The most distinctive residue of the site was a glycine in one of the target's strands, which offered its bare backbone for pairing with a nanobody loop. The target was bacterial RuvA, a subunit of the Holliday junction branch migration complex. All structures here were predictions, and every verdict on binding was computed from their interfaces rather than measured.

Target: MIAFLEGTVQNKPEKALIINVGGMGYLVQVPEIVWTETEIGEAISLYIHTHVREDDLSLFGFPTLSDLTFFKQLISVSGIGPKTGLEFFNTNTSIIKGAILSSDIAILSRTPGIGKKTAERMILELRSKIDPNEVEQRTHGHITENIDEDAMDALMSLGYSRGQVYRVLAKAGEAFENTEDCIKYFLQNV

Starting nanobody: QVQLVESGGGLVQPGGSLRLSCAASGSTSNIKRTGWYRQAPGKQRELVAHIYVNGRADYADSVKGRFTISRDNAKNTVYLQMNSLKPEDTAVYYCNEEQRIFESLSNYGPGTITSWGQGTQVTVSS

Co-folded model of the target and the binder:
């Protein structure tokens, strides 16, 4: 079984990456955020689920082992195949895990292909497998949801990526009073 | 964390050539791309060229046909060959390296870290 791939991104067909590993191209289906954030020509490492059917061999790739573990849990539920399981990763998975723990059928059913019966099976079968500590309590999210765009523009003009700015500023835990303080915090913590 | 050291800048006459080097050391895993930027006096820093680990390169329109970016993976070094230099190419040239970070999709997911060199001066003047 293929469990991990490390290589370069050769191409990006719809919903997938072709990963070049020493001249071999692996077609790996990935969550939308991974597809969107990944560029042709960059280095990449993914944890892989190999899905084998009589007439098909498919690869599904995730950034971390924890993500792969959750994917395998999802597809273990009757009514959830790998393509449907991948759809859950188009939402922050802590929200999905929280919905399982709180029996929130409405949240789970927002995922395409998930009806009430499948959502009930998810809750029944997965609730005991979800570690409550993996369901992070979001801070109010002032830093990441209400980013000072003037600060972002200034930092990006200095050559930092938007993602890097978000990651550093999220560590603050509180909103900044002005653009200058935001920039100062970033530069001190980059 | 990667550390970047630029070299190869200097004074050159119009029509001349220079070759800049960006040597990377430290943690060089998960490279997304390496680039050259420049900042002229009184102007914003602007992209000159990017090169990806697989050799794909992109250029600013103002340097296409005159500049060539290349990578020596064995030496962890990226070069910028600058030919047919013009006075408007006068600037401090900075290299950067973007590295991919993969965090859990219960958090921020994929992201990047950007490291910058100290810059090297290029002056094109008769």
């Amino acid at each position: 079984m293929i469990a991990f791939l490390e290589g370069t991104v050769q191409n990006k067909p719809e919903k997938a990456l072709i990963i070049n590993v020493g001249g071999m191209g692996y077609l790996v289906q990935v969550p939308e955020i991974v597809w969107t954030e990944t560029e042709i020509g960059e280095a990449i490492s993914l944890y892989i689920h190999t899905h084998v059917r009589e007439d098909d061999l498919s690869l599904f790739g995730f950034p971390t082992l924890s993500d792969l573990t959750f994917f395998k849990q999802l597809i273990s539920v009757s009514g959830i195949g790998p393509k449907t399981g991948l759809e859950f990763f188009n939402t922050n998975t802590s929200i999905i895990k929280g919905a399982i723990l709180s029996s929130d059928i409405a949240i789970l059913s927002r995922t395409p292909g998930i009806g009430k019966k499948t959502a009930e099976r998810m809750i029944l079968e997965l609730r005991s497998k979800i570690d409550p500590n993996e369901v992070e309590q979001r801070t109010h999210g002032h830093i990441t949801e209400n980013i000072d765009e003037d600060a972002m523009d200034a930092l990006m003009s200095l050559g930092y990526s938007r993602g890097q700015v978000y990651r550093v500023l999220a560590k603050a835990g509180e909103a900044f009073e002005n653009t200058e303080d935001c920039i100062k915090y970033f530069l001190q913590n980059v | 964390q990667v550390q970047l050291v630029e070299s190869g800048g200097g004074l050159v006459q119009p029509g001349g050539s220079l070759r800049l080097s960006c040597a990377a050391s430290g943690s060089t895993s998960n490279i997304k791309r390496t680039g050259w930027y420049r900042q002229a006096p009184g102007k914003q820093r602007e992209l000159v060229a990017h090169i990806y680990v697989n050799g794909r390169a992109d250029y600013a329109d103002s340097v296409k046909g005159r500049f060539t970016i290349s990578r020596d993976n064995a030496k962890n070094t990226v070069y910028l060959q600058m030919n047919s230099l013009k006075p408007e190419d006068t600037a401090v040239y900075y290299c950067n390296e973007e590295q991919r970070i993969f965090e859990s999709l219960s958090n921020y997911g994929p992201g990047t870290i950007t490291s910058w060199g100290q810059g090297t001066q290029v002056t094109v003047s008769s």

Numbering ran sequentially along each chain, without an antibody scheme. Initially, the binder's Val53 and Asn54 in CDR2 paired with that glycine, Gly41, while Lys32 and Arg33 in CDR1 formed salt bridges with the target's Glu39. CDR3 extended across neighbouring loops and helices.

## Round 1: positions 104, 105 and 109

Aspartate in place of both Ser104 and Leu105, with proline in place of Gly109, underperformed the starting design badly in silico. In CDR3, Ser104 had hydrogen-bonded to the target's Asp67, and Leu105 had rested against its Pro31, Val34, Pro63 and Phe89. The variant had no reliable pose, leaving no new contacts to explain the loss.

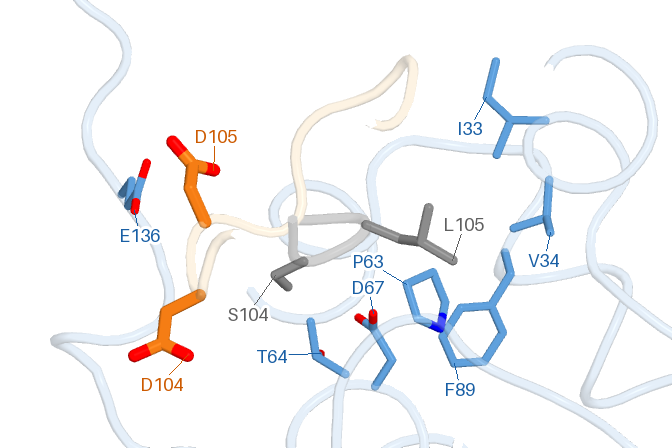
Aspartates in place of Ser104 and Leu105, overlaid on the earlier pose near target Pro63, Asp67 and Phe89, with old side chains gray, new ones orange and target residues blue. The close-ups each come from a single predicted structure, whose polar contacts are dashed; the text follows the consensus of the predictions, so the two can differ.

## Round 2: positions 30, 52 and 111

With valine in place of Asn30, asparagine in place of Tyr52 and alanine in place of Gly111, computed binding went down. Tyr52 had hydrogen-bonded to the target's Glu39 and covered Gly41. The shorter asparagine held neither, and the binder's Asn54 and Arg56 lost their hydrogen bonds too, suggesting that the ring had steadied CDR2.

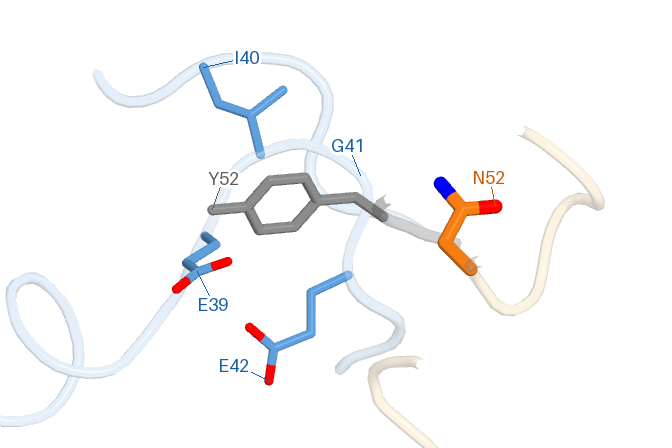
Asparagine in place of Tyr52, beside target Glu39 and Gly41.

## Round 3: positions 33, 53, 102 and 106

Phenylalanine in place of Arg33, leucine in place of Val53, histidine in place of Phe102 and proline in place of Ser106 were together predicted to be deleterious. The pose moved, and both CDR1 salt bridges to the target's Glu39 disappeared. His102 abandoned the target's Ile44 and Pro63, perhaps being too polar for that greasy patch.

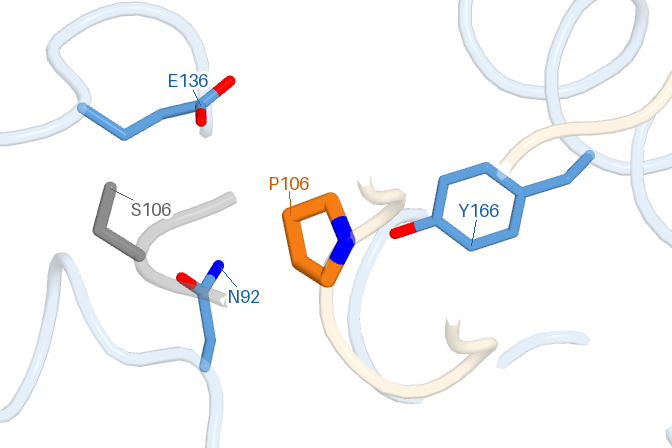
Proline in place of Ser106 near target Asn92 and Tyr166, with the old binder overlaid on the new pose.

## Round 4: positions 31, 102, 104 and 105

Valine in place of Ile31, tryptophan in place of Phe102 and aspartate in place of both Ser104 and Leu105 improved the modelled interface, giving a new running best. In a shifted pose, Trp102 covered the target's Val34 and Pro63, while Asp105 traded leucine's hydrophobic contacts for hydrogen bonds to the target's Thr93 and Ser94. Val31 kept its backbone bond to the target's Ala43. Both aspartates had featured in round 1, so their effect apparently depended on the accompanying edits.

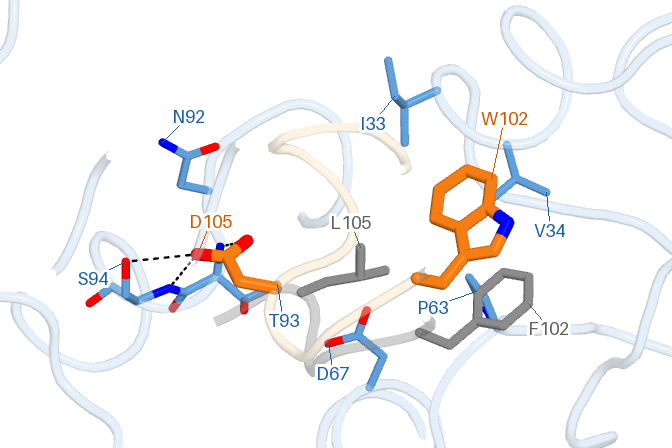
Aspartate in place of Leu105 and tryptophan in place of Phe102, with target Val34, Pro63, Thr93 and Ser94.

## Round 5: positions 31, 54 and 102

Computed binding fell steeply with isoleucine in place of Val31, aspartate in place of Asn54 and phenylalanine in place of Trp102. No dependable pose emerged. As in round 1, the CDR3 aspartates lacked Val31 and Trp102, although the new charge at 54, beside the target's Gly41, could also have contributed.

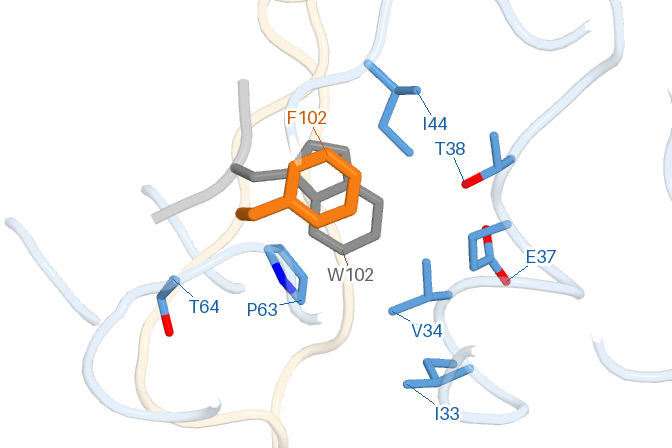
Phenylalanine in place of Trp102, near target Val34, Ile44 and Pro63.

## Round 6: positions 30, 105 and 109

Lysine in place of Asn30, asparagine in place of Asp105 and aspartate in place of Gly109 were predicted to be neutral, and were not kept. Despite a change of pose, Asn105 still hydrogen-bonded to the target's Thr93 and also reached Lys97, so a negative charge seemed dispensable here. The other two residues only grazed the target.

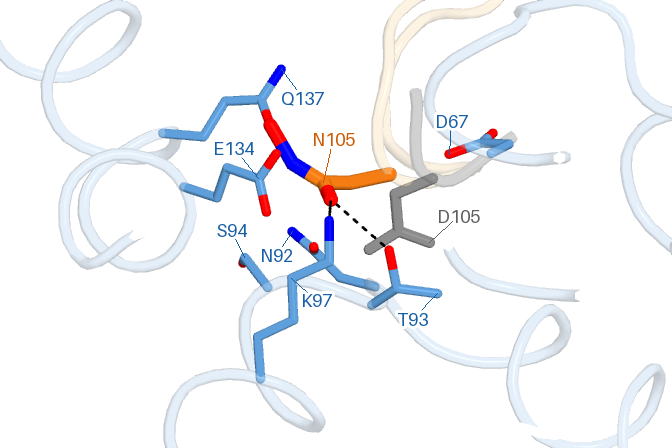
Asparagine in place of Asp105 near target Thr93 and Lys97, with the old binder overlaid on the new pose.

## Round 7: positions 31, 54, 101 and 102

Serine in place of Val31, threonine in place of Asn54, phenylalanine in place of Ile101 and asparagine in place of Trp102 were expected to hurt severely. The complex could not be modelled with confidence. Asparagine offered little to replace an indole against the target's Val34 and Pro63, but both strand-pairing positions, 31 and 54, had changed too.

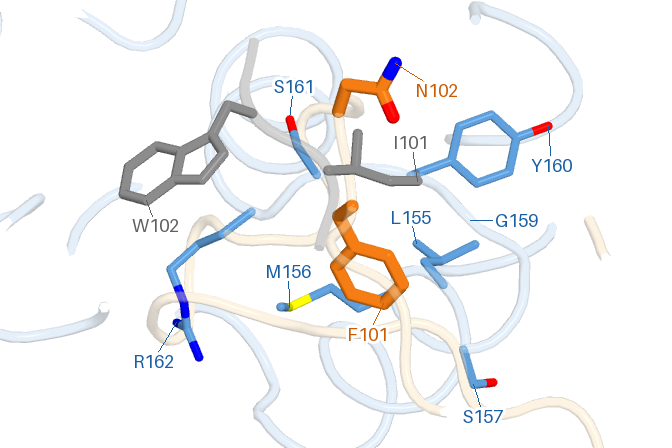
Asparagine in place of Trp102 and phenylalanine in place of Ile101, overlaid on the earlier pose, with target Met156, Tyr160 and Arg162.

## Round 8: positions 30, 103 and 107

Serine in place of Asn30, aspartate in place of Glu103 and tyrosine in place of Asn107 outperformed the running best in silico and replaced it. Where glutamate had hardly made contact, Asp103 hydrogen-bonded to the target's Ser161 and formed a salt bridge with Arg167. Tyr107 spread its ring over the target's Asn90 as well as Thr91 and Asn92. Either gain might have offset Asp105 drawing near the target's like-charged Asp67.

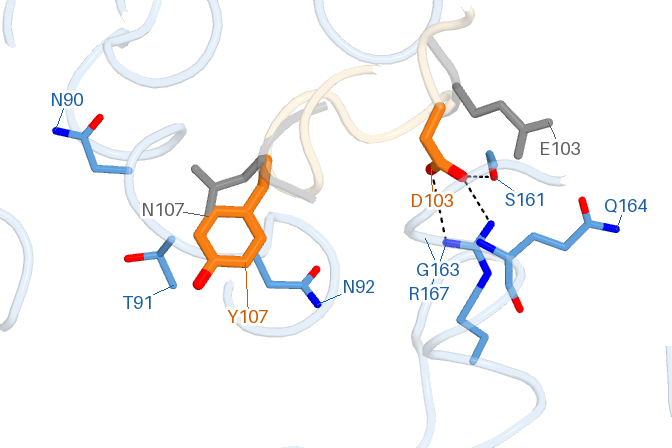
Tyrosine in place of Asn107 and aspartate in place of Glu103, with target Asn90, Asn92, Ser161 and Arg167.

## Round 9: positions 32, 109 and 112

The modelled interface deteriorated with arginine in place of Lys32, proline in place of Gly109 and isoleucine in place of Thr112. Arg32 preserved the salt bridge to the target's Glu39, and the other two positions had little contact before or after. The cost may have been indirect, since the binder's Asp104 lost a backbone bond to the target's Thr64.

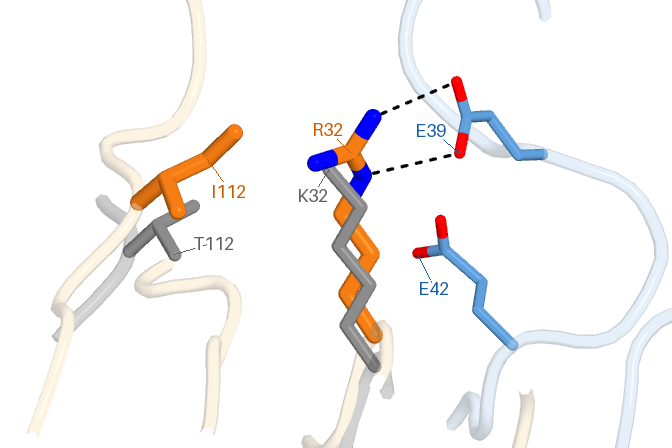
Arginine in place of Lys32 and isoleucine in place of Thr112, with target Glu39 and Glu42.

## Round 10: positions 31, 102, 105 and 111

Isoleucine in place of Val31, phenylalanine in place of Trp102, leucine in place of Asp105 and serine in place of Gly111 were predicted to be strongly deleterious. Leu105 returned to the target's Pro31, Pro63 and Phe89, but the pose shifted, Ile31 lost the backbone bond to the target's Ala43, and position 105 lost its bond to Thr93. Extra hydrophobic packing apparently did not compensate.

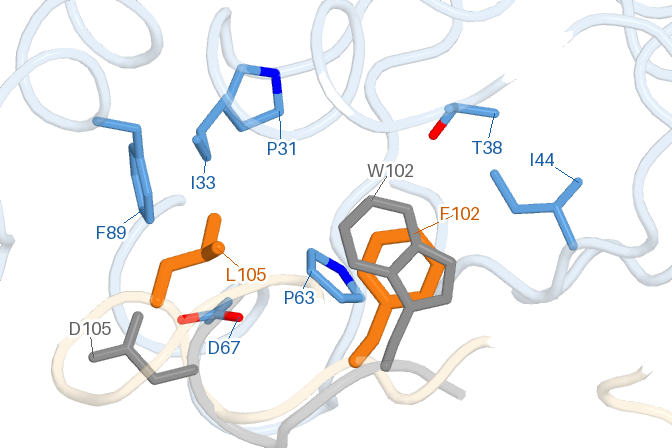
Leucine in place of Asp105 and phenylalanine in place of Trp102, with target Pro31, Pro63 and Phe89.

## Round 11: positions 30, 108 and 113

Lysine in place of Ser30, glutamine in place of Tyr108 and tryptophan in place of Ile113 left computed binding essentially unchanged, so the running best stood. In an altered pose, Gln108 gave up a hydrogen bond to the target's Asn92 but stayed against Tyr166, while Trp113 moved from the target's Met156 to Gln164 and Val168. The exchanges seemed to cancel.

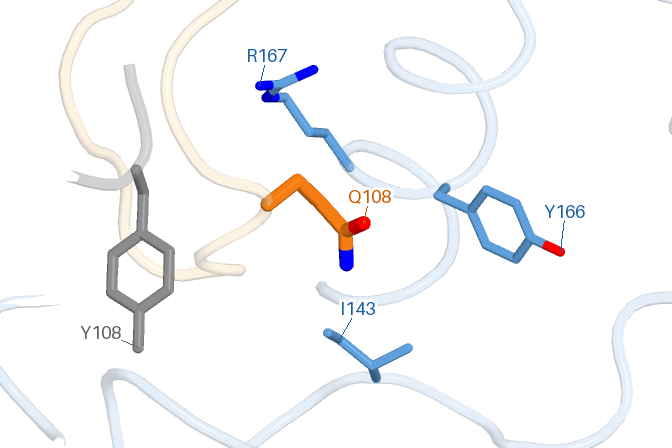
Glutamine in place of Tyr108 near target Ile143, Tyr166 and Arg167, with the old binder overlaid on the new pose.

## Round 12: positions 103, 109 and 111

With arginine in place of Asp103, proline in place of Gly109 and threonine in place of Gly111, computed binding went up, and this became the running best. Arg103 surrendered the salt bridge to the target's Arg167, and Thr111 made no lasting contact. Pro109, however, nestled among the target's Ile33, Glu37, Gly163 and Tyr166. Proline had not settled there in round 9, so its fit probably depended on the surrounding loop.

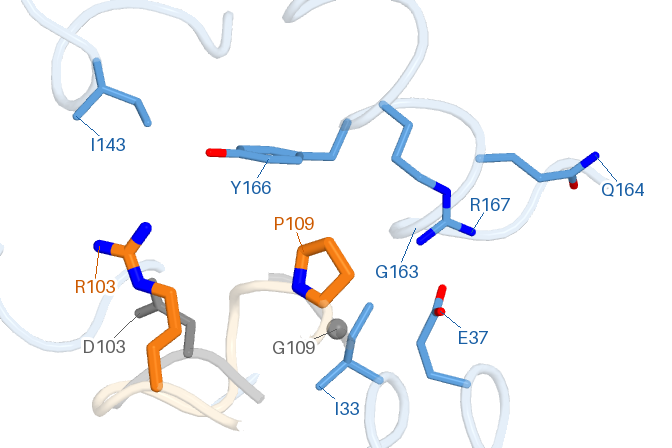
Arginine in place of Asp103 and proline in place of Gly109, with target Ile33, Glu37, Tyr166 and Arg167.

## Round 13: positions 29, 30, 105 and 110

Glutamine in place of Ser29, lysine in place of both Ser30 and Asp105, and leucine in place of Pro110 underperformed in silico. Lys30 gained a salt bridge to the target's Glu6, but in the shifted pose Lys105 left the target's Asp67 and Thr93 for Glu134. Its long side chain may have been unable to keep aspartate's close hydrogen bonds.

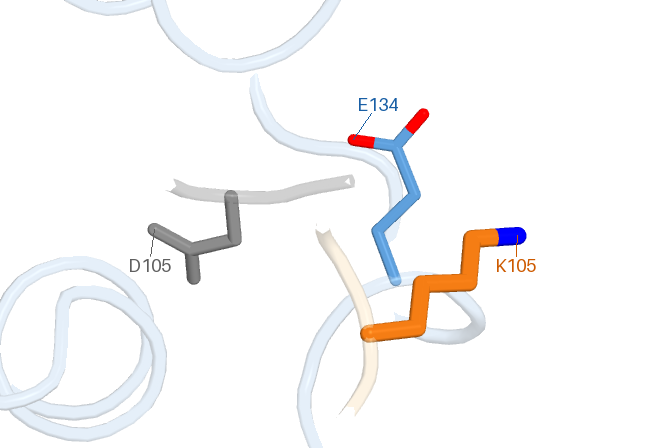
Lysine in place of Asp105 near target Glu134, with the old binder overlaid on the new pose.

## Round 14: positions 102, 103 and 104

Phenylalanine in place of Trp102, aspartate in place of Arg103 and tyrosine in place of Asp104 made the modelled interface deteriorate sharply. Tyr104 lost the hydrogen bond to the target's Thr64, although Phe102 still lay on the target's Val34 and Pro63, and Asp103 recovered the bridge to its Arg167. These contacts did not explain so large a drop.

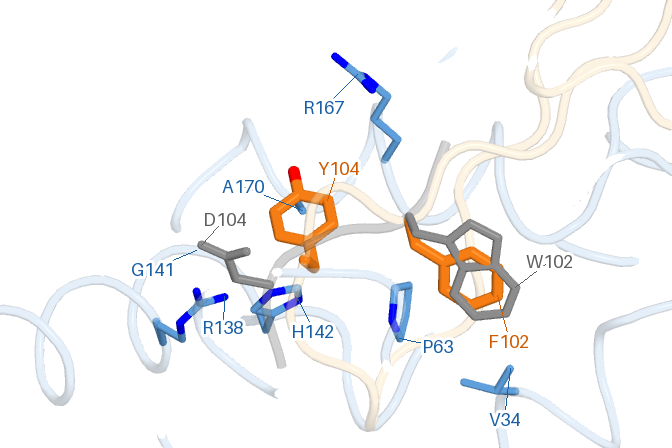
Phenylalanine in place of Trp102 and tyrosine in place of Asp104, with target Val34, Pro63 and Arg167 and the old binder overlaid on the new pose.

## Round 15: positions 32, 104, 107 and 109

Arginine in place of both Lys32 and Tyr107, serine in place of Asp104 and leucine in place of Pro109 were expected to hurt greatly. The pose changed, and Ser104 no longer bonded to the target's Thr64. Arg107 merely brushed the target's Asn92, and Leu109 its Ile33, suggesting that flexible chains were poor substitutes for two well-seated rings.

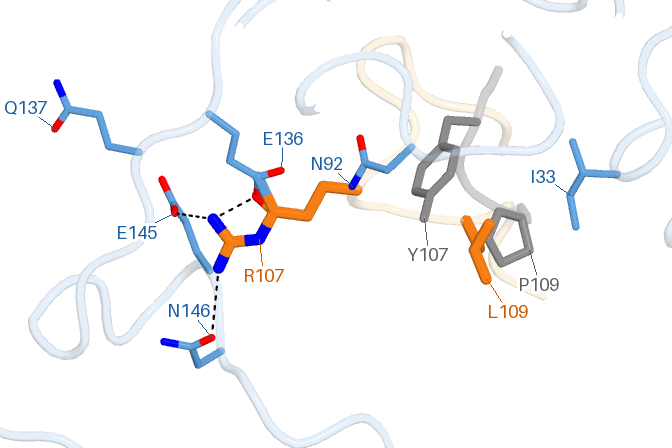
Arginine in place of Tyr107 and leucine in place of Pro109 near target Ile33 and Asn92, with the old binder overlaid on the new pose.

## Round 16: positions 33, 100 and 105

Computed binding dropped with alanine in place of Arg33, serine in place of Arg100 and asparagine in place of Asp105. Arg100 had formed a salt bridge with the target's Glu42 and a hydrogen bond to the Glu37 backbone; serine reached neither. The binder's Lys32 and Tyr52 also released the target's Glu39. Since Asn105 still bonded to the target's Thr93, removing positive charge from beside this acidic patch seemed the likelier cause.

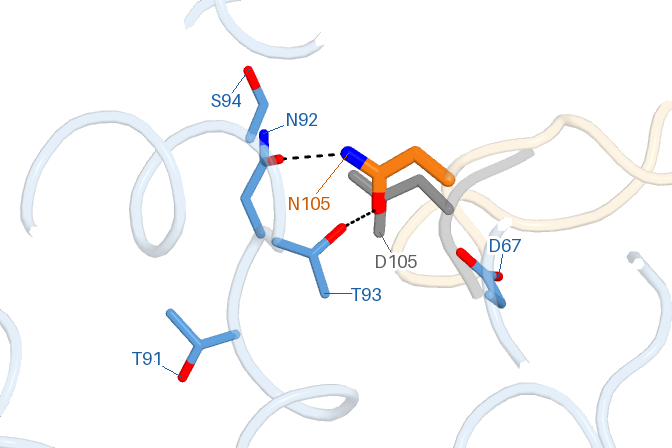
Asparagine in place of Asp105, near target Asp67, Asn92 and Thr93.

## Round 17: positions 54, 103, 107 and 108

Valine in place of Asn54, asparagine in place of Arg103, histidine in place of Tyr107 and phenylalanine in place of Tyr108 underperformed by a wide margin in silico. Val54 lost the backbone pairing with the target's Gly41, and Phe108 lacked the hydroxyl for bonding to the target's Asn92. His107 gained hydrogen bonds to the target's Asn90, Thr91 and Tyr166, apparently without making up for those losses.

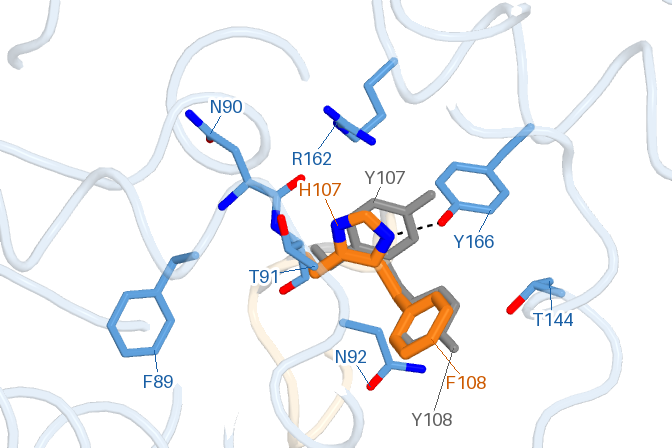
Histidine in place of Tyr107 and phenylalanine in place of Tyr108, with target Asn90, Thr91, Asn92 and Tyr166.

## Round 18: positions 105, 108 and 110

Glutamine in place of Asp105, isoleucine in place of Tyr108 and alanine in place of Pro110 were predicted to be deleterious. Ala110 stayed against the target's Glu37, but Ile108 let go of Asn92 and Tyr166. Like lysine before it, the longer Gln105 left the target's Thr93 for Glu134.

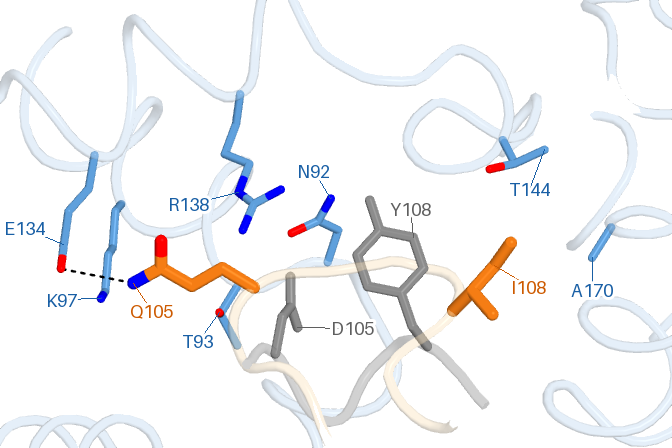
Glutamine in place of Asp105 and isoleucine in place of Tyr108, with target Asn92, Thr93 and Glu134.

## The resulting design

The overall best came from round 12 and also carried the edits of rounds 4 and 8, with arginine superseding aspartate at 103. It far outperformed the start in silico, with a confidently predicted interface.

Final nanobody: QVQLVESGGGLVQPGGSLRLSCAASGSTSSVKRTGWYRQAPGKQRELVAHIYVNGRADYADSVKGRFTISRDNAKNTVYLQMNSLKPEDTAVYYCNEEQRIWRDDSYYPPTTITSWGQGTQVTVSS

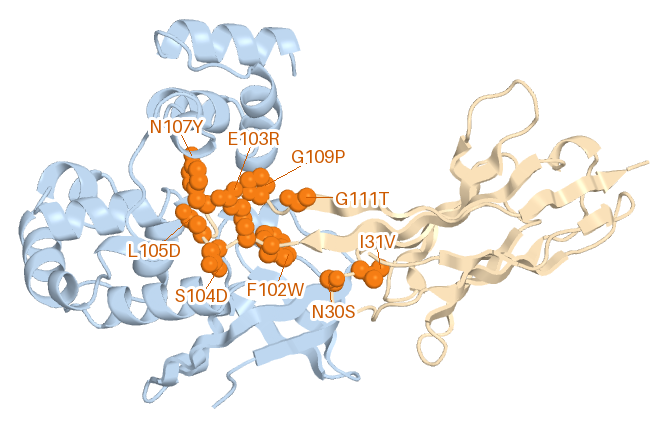
The final complex, with the target pale blue, the binder pale orange and side chains differing from the start as orange spheres.

No edit was tried alone, so individual preferences remained inferences. Along the target's strand, the predictions favored backbone pairing from the binder's Val31 to Ala43 and from Val53 and Asn54 to Gly41. The target's Glu39 and Glu42 were suited by the positive Lys32 and Arg100, together with the hydrogen-bonding ring of Tyr52.

In CDR3, they favored tryptophan at 102 over the target's Val34 and Pro63, and short polar side chains at 104 to 106 (aspartate, aspartate and serine) for bonding to its Thr64, Thr93 and Asp67. Tyrosines at 107 and 108 covered the target's loop around Asn92, and proline at 109 fitted between its Ile33 and Tyr166.

The changes to avoid were shrinking Trp102 or replacing Asn54, each of which always accompanied a large predicted loss, along with long side chains at 105 and stripping partners from the target's acidic patch. Added salt bridges at positions 30 and 103 did not rescue designs that had given up these core features.